Reshaping a nanobody against EngB

The nanobody covers a largely helical surface of EngB, a probable GTP-binding protein from Lactiplantibacillus plantarum, where aromatic side chains lie among glutamates and adjoining loops. All structures and binding changes here are computed predictions, not observations.

The target sequence: MEVHNVELVMSAVAPSQYPTTGFPEIGLAGRSNVGKSSLINVLINRNSYARTSSQPGKTQTLNFYKVEDQLYFVDVPGYGYAKVSKKEREKWGQMIETYLTSRETLRGVVILVDARHAPTKDDVAMYEWMRYYEMPLLVVATKSDKIPRGKWNKQESLIKKTLNFQAEDDFIAFSAKTKEGKDAVWQWIEAHTVGGN

The starting binder: QVQLQESGGGLVQAGGSLRLSCAASGTIYIIVAAGWYRQAPGKERELVAGIRPRGSTNYADSVKGRFTISRDNAKNTVYLQMNSLKPEDTAVYYCAVEDGSLGPGLTLEPYWGQGTQVTVSS

Folding the sequences together gives this model.
Amino acid sequence: MEVHNVELVMSAVAPSQYPTTGFPEIGLAGRSNVGKSSLINVLINRNSYARTSSQPGKTQTLNFYKVEDQLYFVDVPGYGYAKVSKKEREKWGQMIETYLTSRETLRGVVILVDARHAPTKDDVAMYEWMRYYEMPLLVVATKSDKIPRGKWNKQESLIKKTLNFQAEDDFIAFSAKTKEGKDAVWQWIEAHTVGGN
Amino acid sequence: QVQLQESGGGLVQAGGSLRLSCAASGTIYIIVAAGWYRQAPGKERELVAGIRPRGSTNYADSVKGRFTISRDNAKNTVYLQMNSLKPEDTAVYYCAVEDGSLGPGLTLEPYWGQGTQVTVSS
């Protein structure tokens, strides 16, 4: 998709704050600093429009980016478990659980993992959590430019094995630096949103 | 920590209707999945109706078109509407509920009710 119009419309913590347009939504989830804001910015052809807070203790919100008056990217706050209180983790979980359970316009979730490493326990738990909701899932391995091409098959296999990756889900290598995978990610998003309308 | 209370069972004539309710109390946050099971004397417990986390439903072939499962998270309650009841529907009916685990590292084991008797006379 060629993107000319994008707007941050809503920061939401509860269903009463969600958009009412009826447009389809794609959730974007990942650990703090995995490259989620870079992916969003590459997809919308911007340098620094999307910002994701990674700091513990900040209010966690779902951020809705309206794209081309056709769909939303839903920025899910990063899940960094080591530095937040139990109460904050529970509030984060409640916000996400309510969204996943109640939101009919949510059409799929992109889970970002860092291609340089095996997925963390948090990445695996997130993947299993989204699988439970029976969502269309795309795993995006970020920072793919850091992996020598001759080592890619081994790294992809490590990532998939660690996640217990399911054959019905999708996997794309992505680099914000080279823009590798941009068109493939857009094709997946369009197949689950625009094409389904 | 979650307690389930079934109600709405009883004796009914064939062709009649009943509505079962399963109210969740205690530390429940949100009903993400639920099911109704039944067990007739001398038989194995079987799934009758289920509702999946995003609201899709499934039914045993023997009840499809006659029974409807629903949930109301404002009341923390699951329902089974049972129409066109037959004597073979006679059983103890059990509610099962999966509470949201509130994040990664899911707790997927259901909570179970004590059961409510449904008896359909011919």

Residues are numbered sequentially along each chain, not by an antibody scheme. Each design is built on and compared with the baseline, the best design so far, and its swaps are kept only where stated.

Binder R52 in CDR2 forms a salt bridge with target E134, while P104 in CDR3 rests against target W92, A125, M126 and W129. Does R52T/P104V leave EngB bound more firmly?

No, far less firmly, the prediction says. No reliable pose emerges, and either swap could be responsible.

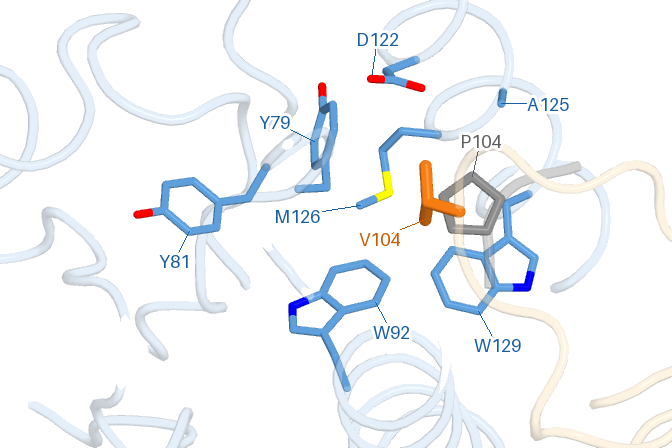
P104V is shown near target W92, M126 and W129, with the old side chain gray, the new orange and target residues blue. Only one of the repeated predictions is pictured each time, with dashes for its possible hydrogen bonds; the text follows the consensus of the predictions, so the two can differ.

Binder R54 in CDR2 hydrogen-bonds to the backbone of target L100, R103 and L106 and lies against Y133 and M135. The binder's own L106, in CDR3, has no lasting contact. What does R54W/L106T do to binding?

It greatly impairs predicted binding, leaving the pose uncertain. Tryptophan probably cannot reproduce arginine's hydrogen bonds.

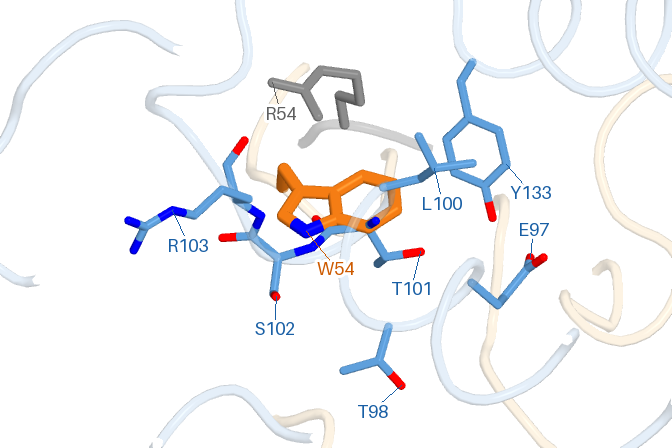
R54W is overlaid on the earlier pose beside target L100, R103 and Y133.

What consequence does R54N/S56R/G103A have? Besides that arginine, it replaces binder S56 in CDR2, which lacks a steady partner, and G103 in CDR3, which grazes target W92, G93, E97 and W129.

Predicted binding becomes much weaker, with no dependable placement. Asparagine may fall short of the target backbone, though the swaps cannot be separated.

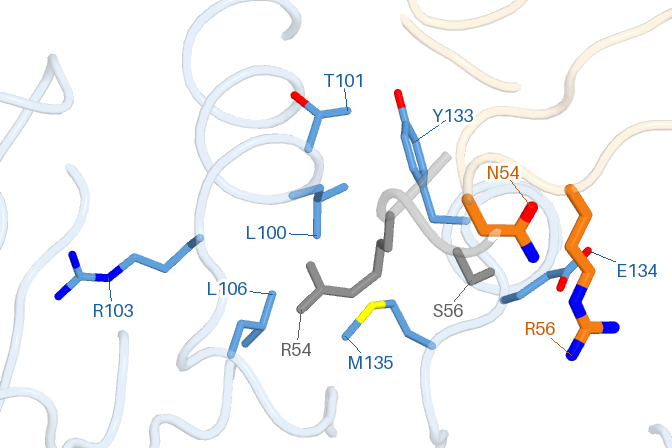
R54N and S56R appear with target L100, R103 and E134.

Does L106T alone, at a binder position without steady contact, tighten the hold?

No, the modelled hold is about as firm. Threonine also finds no partner, while binder R52 settles against target E134. This points to R54W as the cause of the earlier pair's loss.

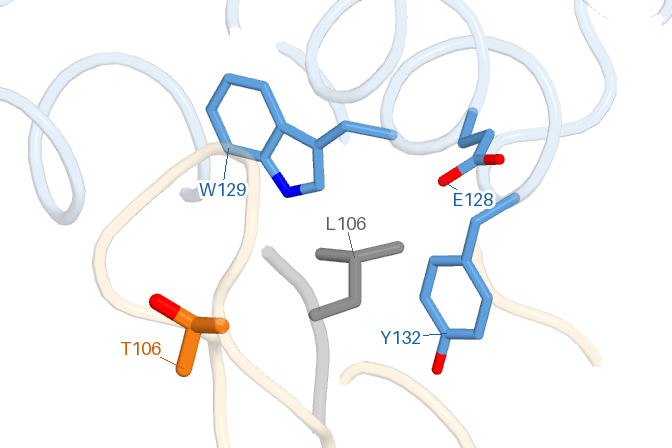
L106T appears with target E128, W129 and Y132.

How does R52G, removing the binder's salt bridge to target E134, affect binding?

It leaves predicted binding about unchanged. Glycine only brushes E134, but binder P53 now touches that glutamate and S56 hydrogen-bonds to it, perhaps compensating. The bridge seems dispensable, which casts suspicion on P104V in the first design.

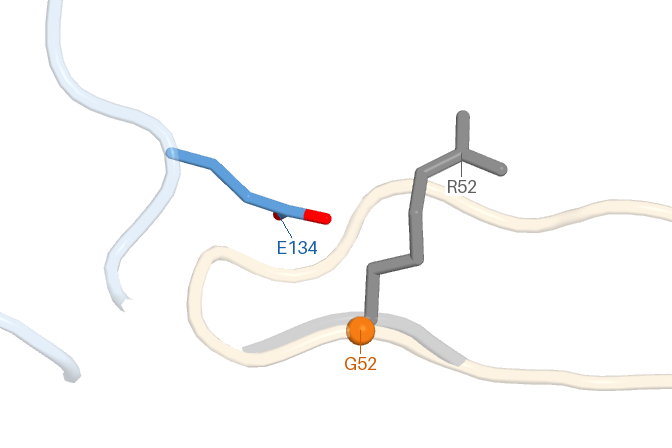
R52G appears with target E134.

Binder P53 in CDR2 sits against target Y132 and Y133. What follows from P53F?

Computed binding becomes weaker, and the pose is unresolved. Proline's compact, rigid ring may suit this spot better than a bulky aromatic.

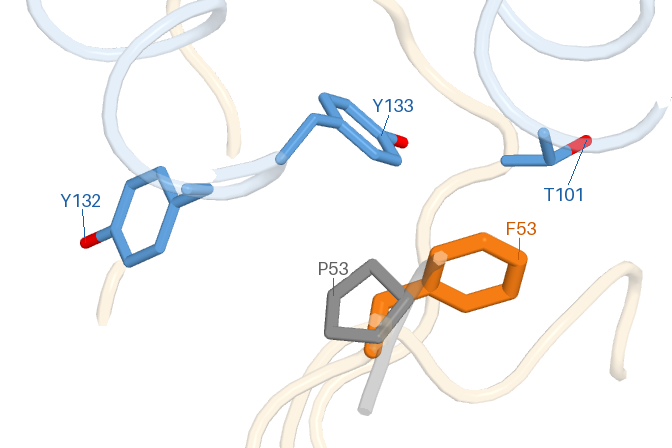
P53F appears with target T101, Y132 and Y133.

Is EngB held more firmly when R54L replaces the binder's backbone-binding arginine?

No, it is predicted to be held far less firmly, in no clear orientation. Leucine's side chain cannot donate hydrogen bonds, suggesting that hydrophobic contact alone is insufficient here.

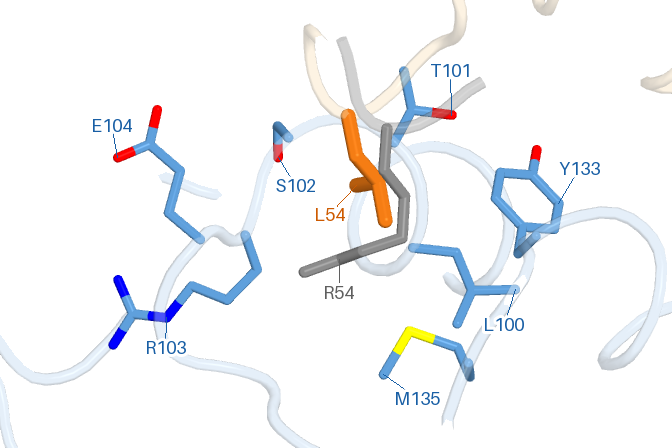
R54L is overlaid on the earlier pose beside target L100, R103 and M135.

In the binder's CDR1, V32 contacts target E97 and Y132, and A33 skims Y132. What does V32I/A33L do?

It severely impairs modelled binding. No trustworthy structure results, but enlarging neighboring side chains plausibly crowds target Y132.

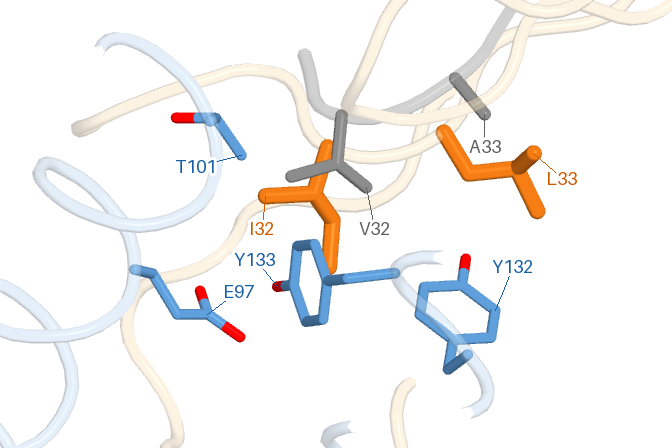
V32I and A33L appear with target E97, Y132 and Y133.

Binder Y29 in CDR1 touches target Q94 and E97 and hydrogen-bonds to T98 and the Q94 backbone. Binder V32 meets target E97 and Y132, and L108 in CDR3 also meets Y132. What comes of Y29H/V32N/L108V?

Predicted binding becomes stronger, making this the baseline. H29 keeps the hydrogen bonds, V108 stays against target Y132, and N32 contacts Y132 and Y133, hydrogen-bonding to the latter. Binder P104 also reaches target Y79. The added hydrogen bond may help, but no swap is isolated.

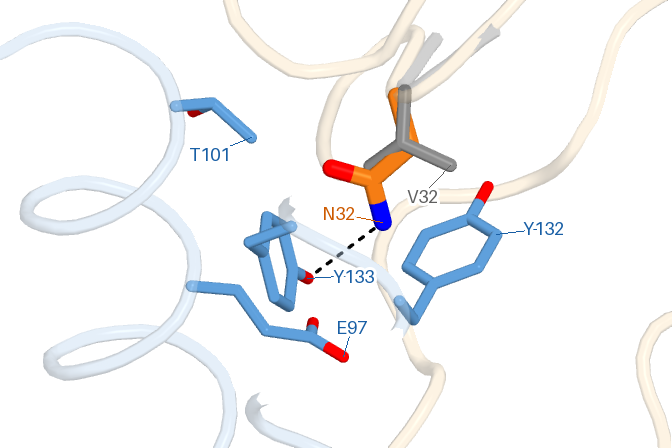
V32N appears with target E97, Y132 and Y133.

Binder G100 in CDR3 grazes target E97, and binder L106 remains unengaged. Does G100A/L106F give a firmer grip?

Yes, the computed grip is firmer, and both swaps are kept. A100 lies against target Y132 and its backbone hydrogen-bonds to E97 and W129, while binder A33 gains a backbone hydrogen bond to Y132. F106 has no steady contact. Alanine may steady the loop, although either swap could contribute.

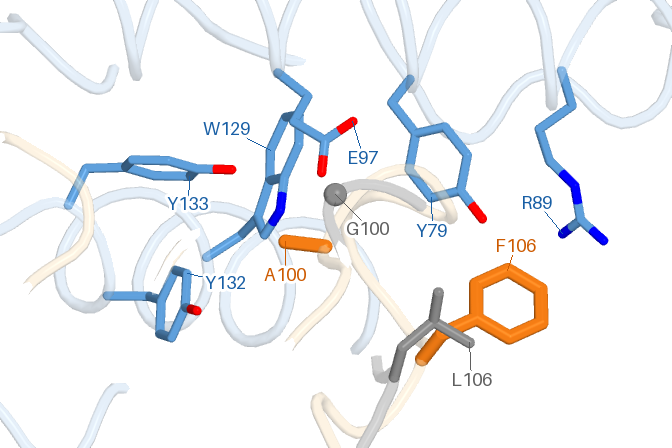
G100A and L106F appear with target E97, W129 and Y132.

Binder E98 in CDR3 touches and hydrogen-bonds to target Y132, while binder G103 skims target W129 and F106 lacks a partner. How does E98D/G103A/F106L affect binding?

It sharply impairs predicted binding. D98 retains the hydrogen bond, A103 meets target W129, and the new leucine reaches target R89 and E90. However, binder A33, A100 and V108 lose contacts with Y132, which may outweigh these and other gains.

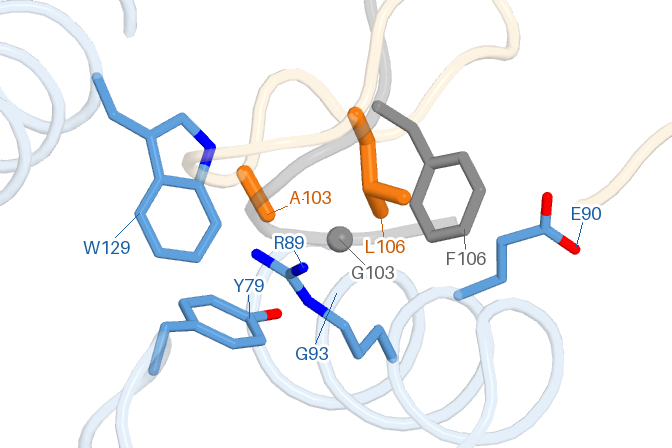
F106L and G103A appear near target R89, E90 and W129, with the old binder overlaid on the new pose.

What is the consequence of R54S/A100S/F106I, which changes the binder's backbone-binding arginine, its alanine against target Y132 and its unengaged phenylalanine?

Modelled binding becomes far weaker, without a settled pose. Losing arginine could be enough to explain this.

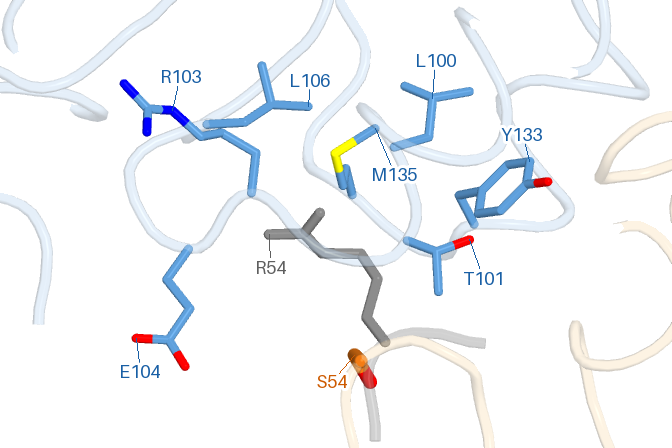
R54S is overlaid on the earlier pose beside target L100, R103 and L106.

Binder D99 in CDR3 lies near target E97, which is also negative. Does D99K leave EngB bound more firmly?

Yes, more firmly in the prediction, and the swap joins the baseline. K99 makes no lasting contact, so relief of charge repulsion is the likely reason. Binder H29 also regains a hydrogen bond to the target Q94 backbone.

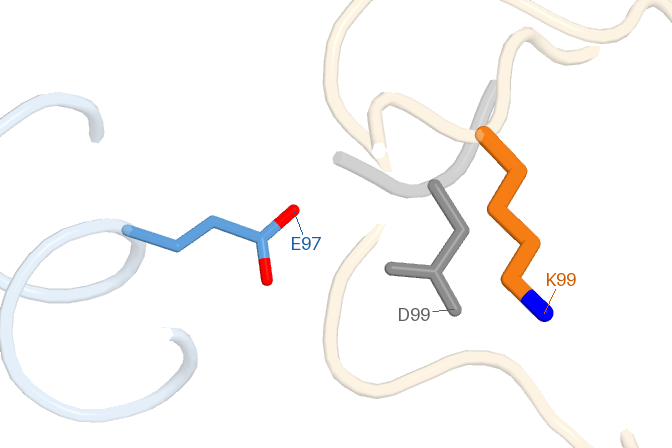
D99K appears with target E97.

What does R54K do, exchanging the binder's backbone-binding arginine for another positive residue?

It greatly impairs computed binding. K54 instead contacts target E134, with a backbone hydrogen bond, and binder H29 loses target Q94 and T98. Charge alone apparently cannot replace arginine's branched array of hydrogen-bond donors.

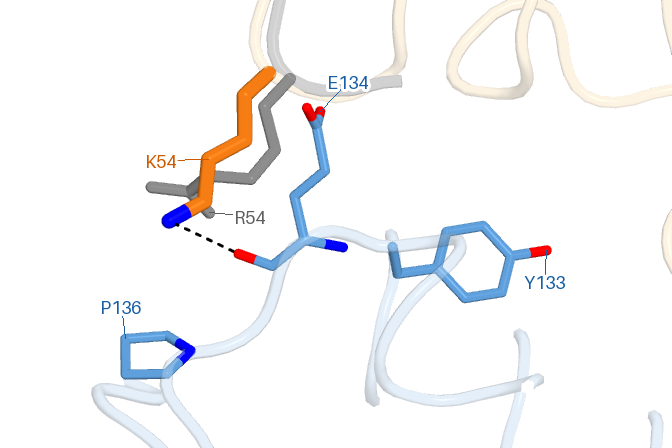
R54K appears near target Y133, E134 and P136, with the old binder overlaid on the new pose.

Binder H29 holds target Q94 and T98, R54 grips the target backbone, and A100 touches target Y132. What follows from H29N/R54I/A100M?

Binding is expected to become much weaker. With no reliable pose, the missing arginine is the main suspect and obscures the other swaps' effects.

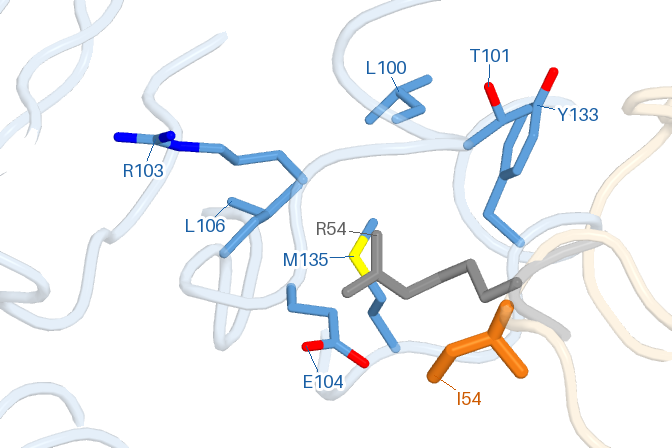
R54I is overlaid on the earlier pose beside target L100, R103 and L106.

In the current baseline, binder F106 nestles against target A125, E128, W129 and Y132, while R54 keeps its backbone bonds. Does R54M/F106H strengthen the hold?

No, the predicted hold is far weaker and the placement uncertain. Methionine offers length without donors, and histidine may also weaken hydrophobic contact.

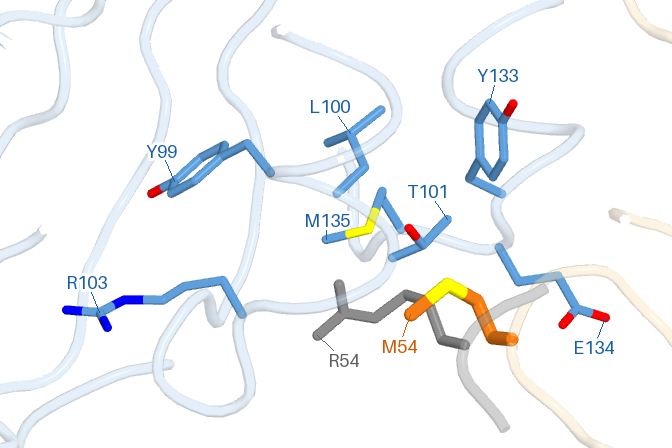
R54M appears with target L100, R103 and M135.

Binder I30 in CDR1 touches target E97 and T101, and L102 in CDR3 now rests against target W92, A125 and W129. What does I30R/R54L/L102I, which also removes the backbone-binding arginine, do?

It strongly impairs modelled binding, yielding no clear pose. R54L alone is similarly damaging, so little can be inferred about its companions.

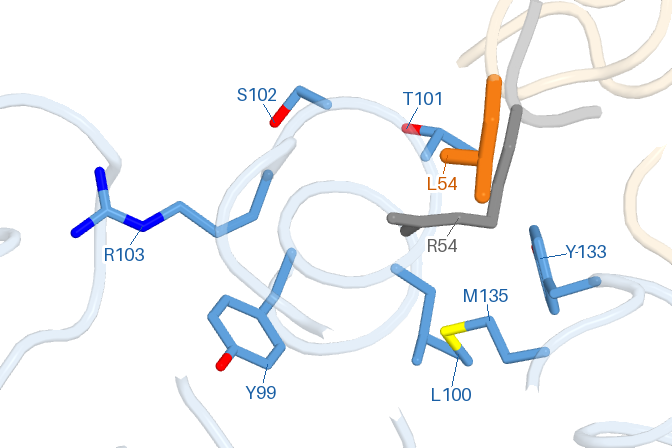
R54L is overlaid on the earlier pose beside target L100, R103 and Y133.

What consequence does R54V have, placing valine where the binder grips the target backbone?

Predicted binding becomes far weaker, with no dependable arrangement. Valine presumably lacks both the reach and the donors required.

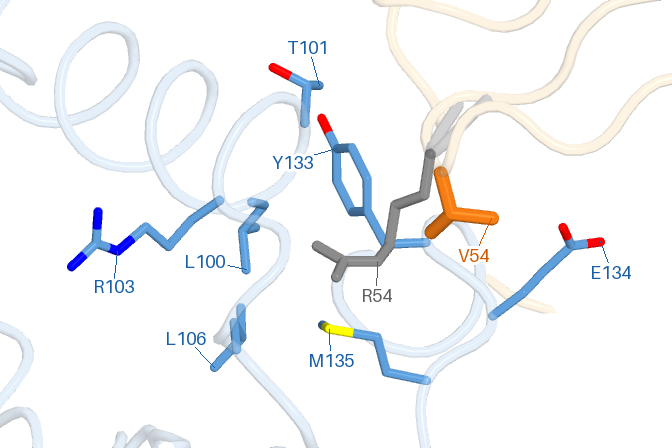
R54V is overlaid on the earlier pose beside target L100, R103 and L106.

The best design carries Y29H/V32N/D99K/G100A/L106F/L108V and is predicted to bind far better than the start, with a confidently modelled interface.

Its sequence: QVQLQESGGGLVQAGGSLRLSCAASGTIHIINAAGWYRQAPGKERELVAGIRPRGSTNYADSVKGRFTISRDNAKNTVYLQMNSLKPEDTAVYYCAVEKASLGPGFTVEPYWGQGTQVTVSS

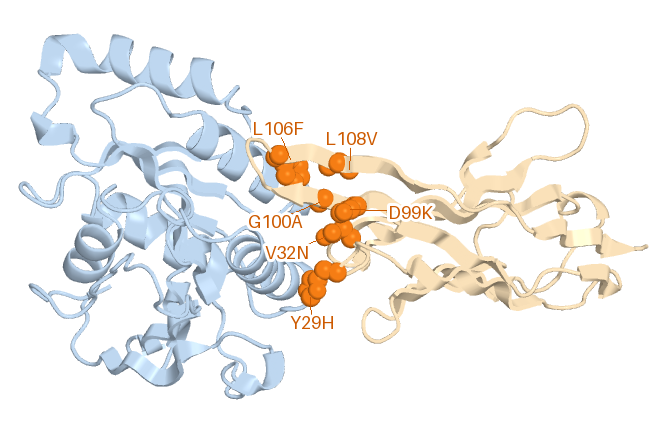
The final complex shows the target in pale blue and the binder in pale orange, with changed side chains as orange spheres.

Above all, the predictions favor arginine at binder position 54, hydrogen-bonding to the backbone of target L100, R103 and L106. Every design replacing it fares far worse, even with lysine. Around target Y132 and Y133, they favor the binder's compact N32, P53, A100 and V108, with hydrogen bonds from N32 and E98. Binder H29 supplies polar contacts to target Q94 and T98, and I30 rests against target E97 and T101. The binder's hydrophobic L102 and F106 cover the patch around target W129. Several of these residues arrive together, so their individual worth is uncertain.

The predictions disfavor a negative charge at binder position 99 near target E97, extra bulk at 53 or at 32 and 33 together, and CDR3 changes that loosen contact with target Y132. The salt bridge from binder R52 appears optional.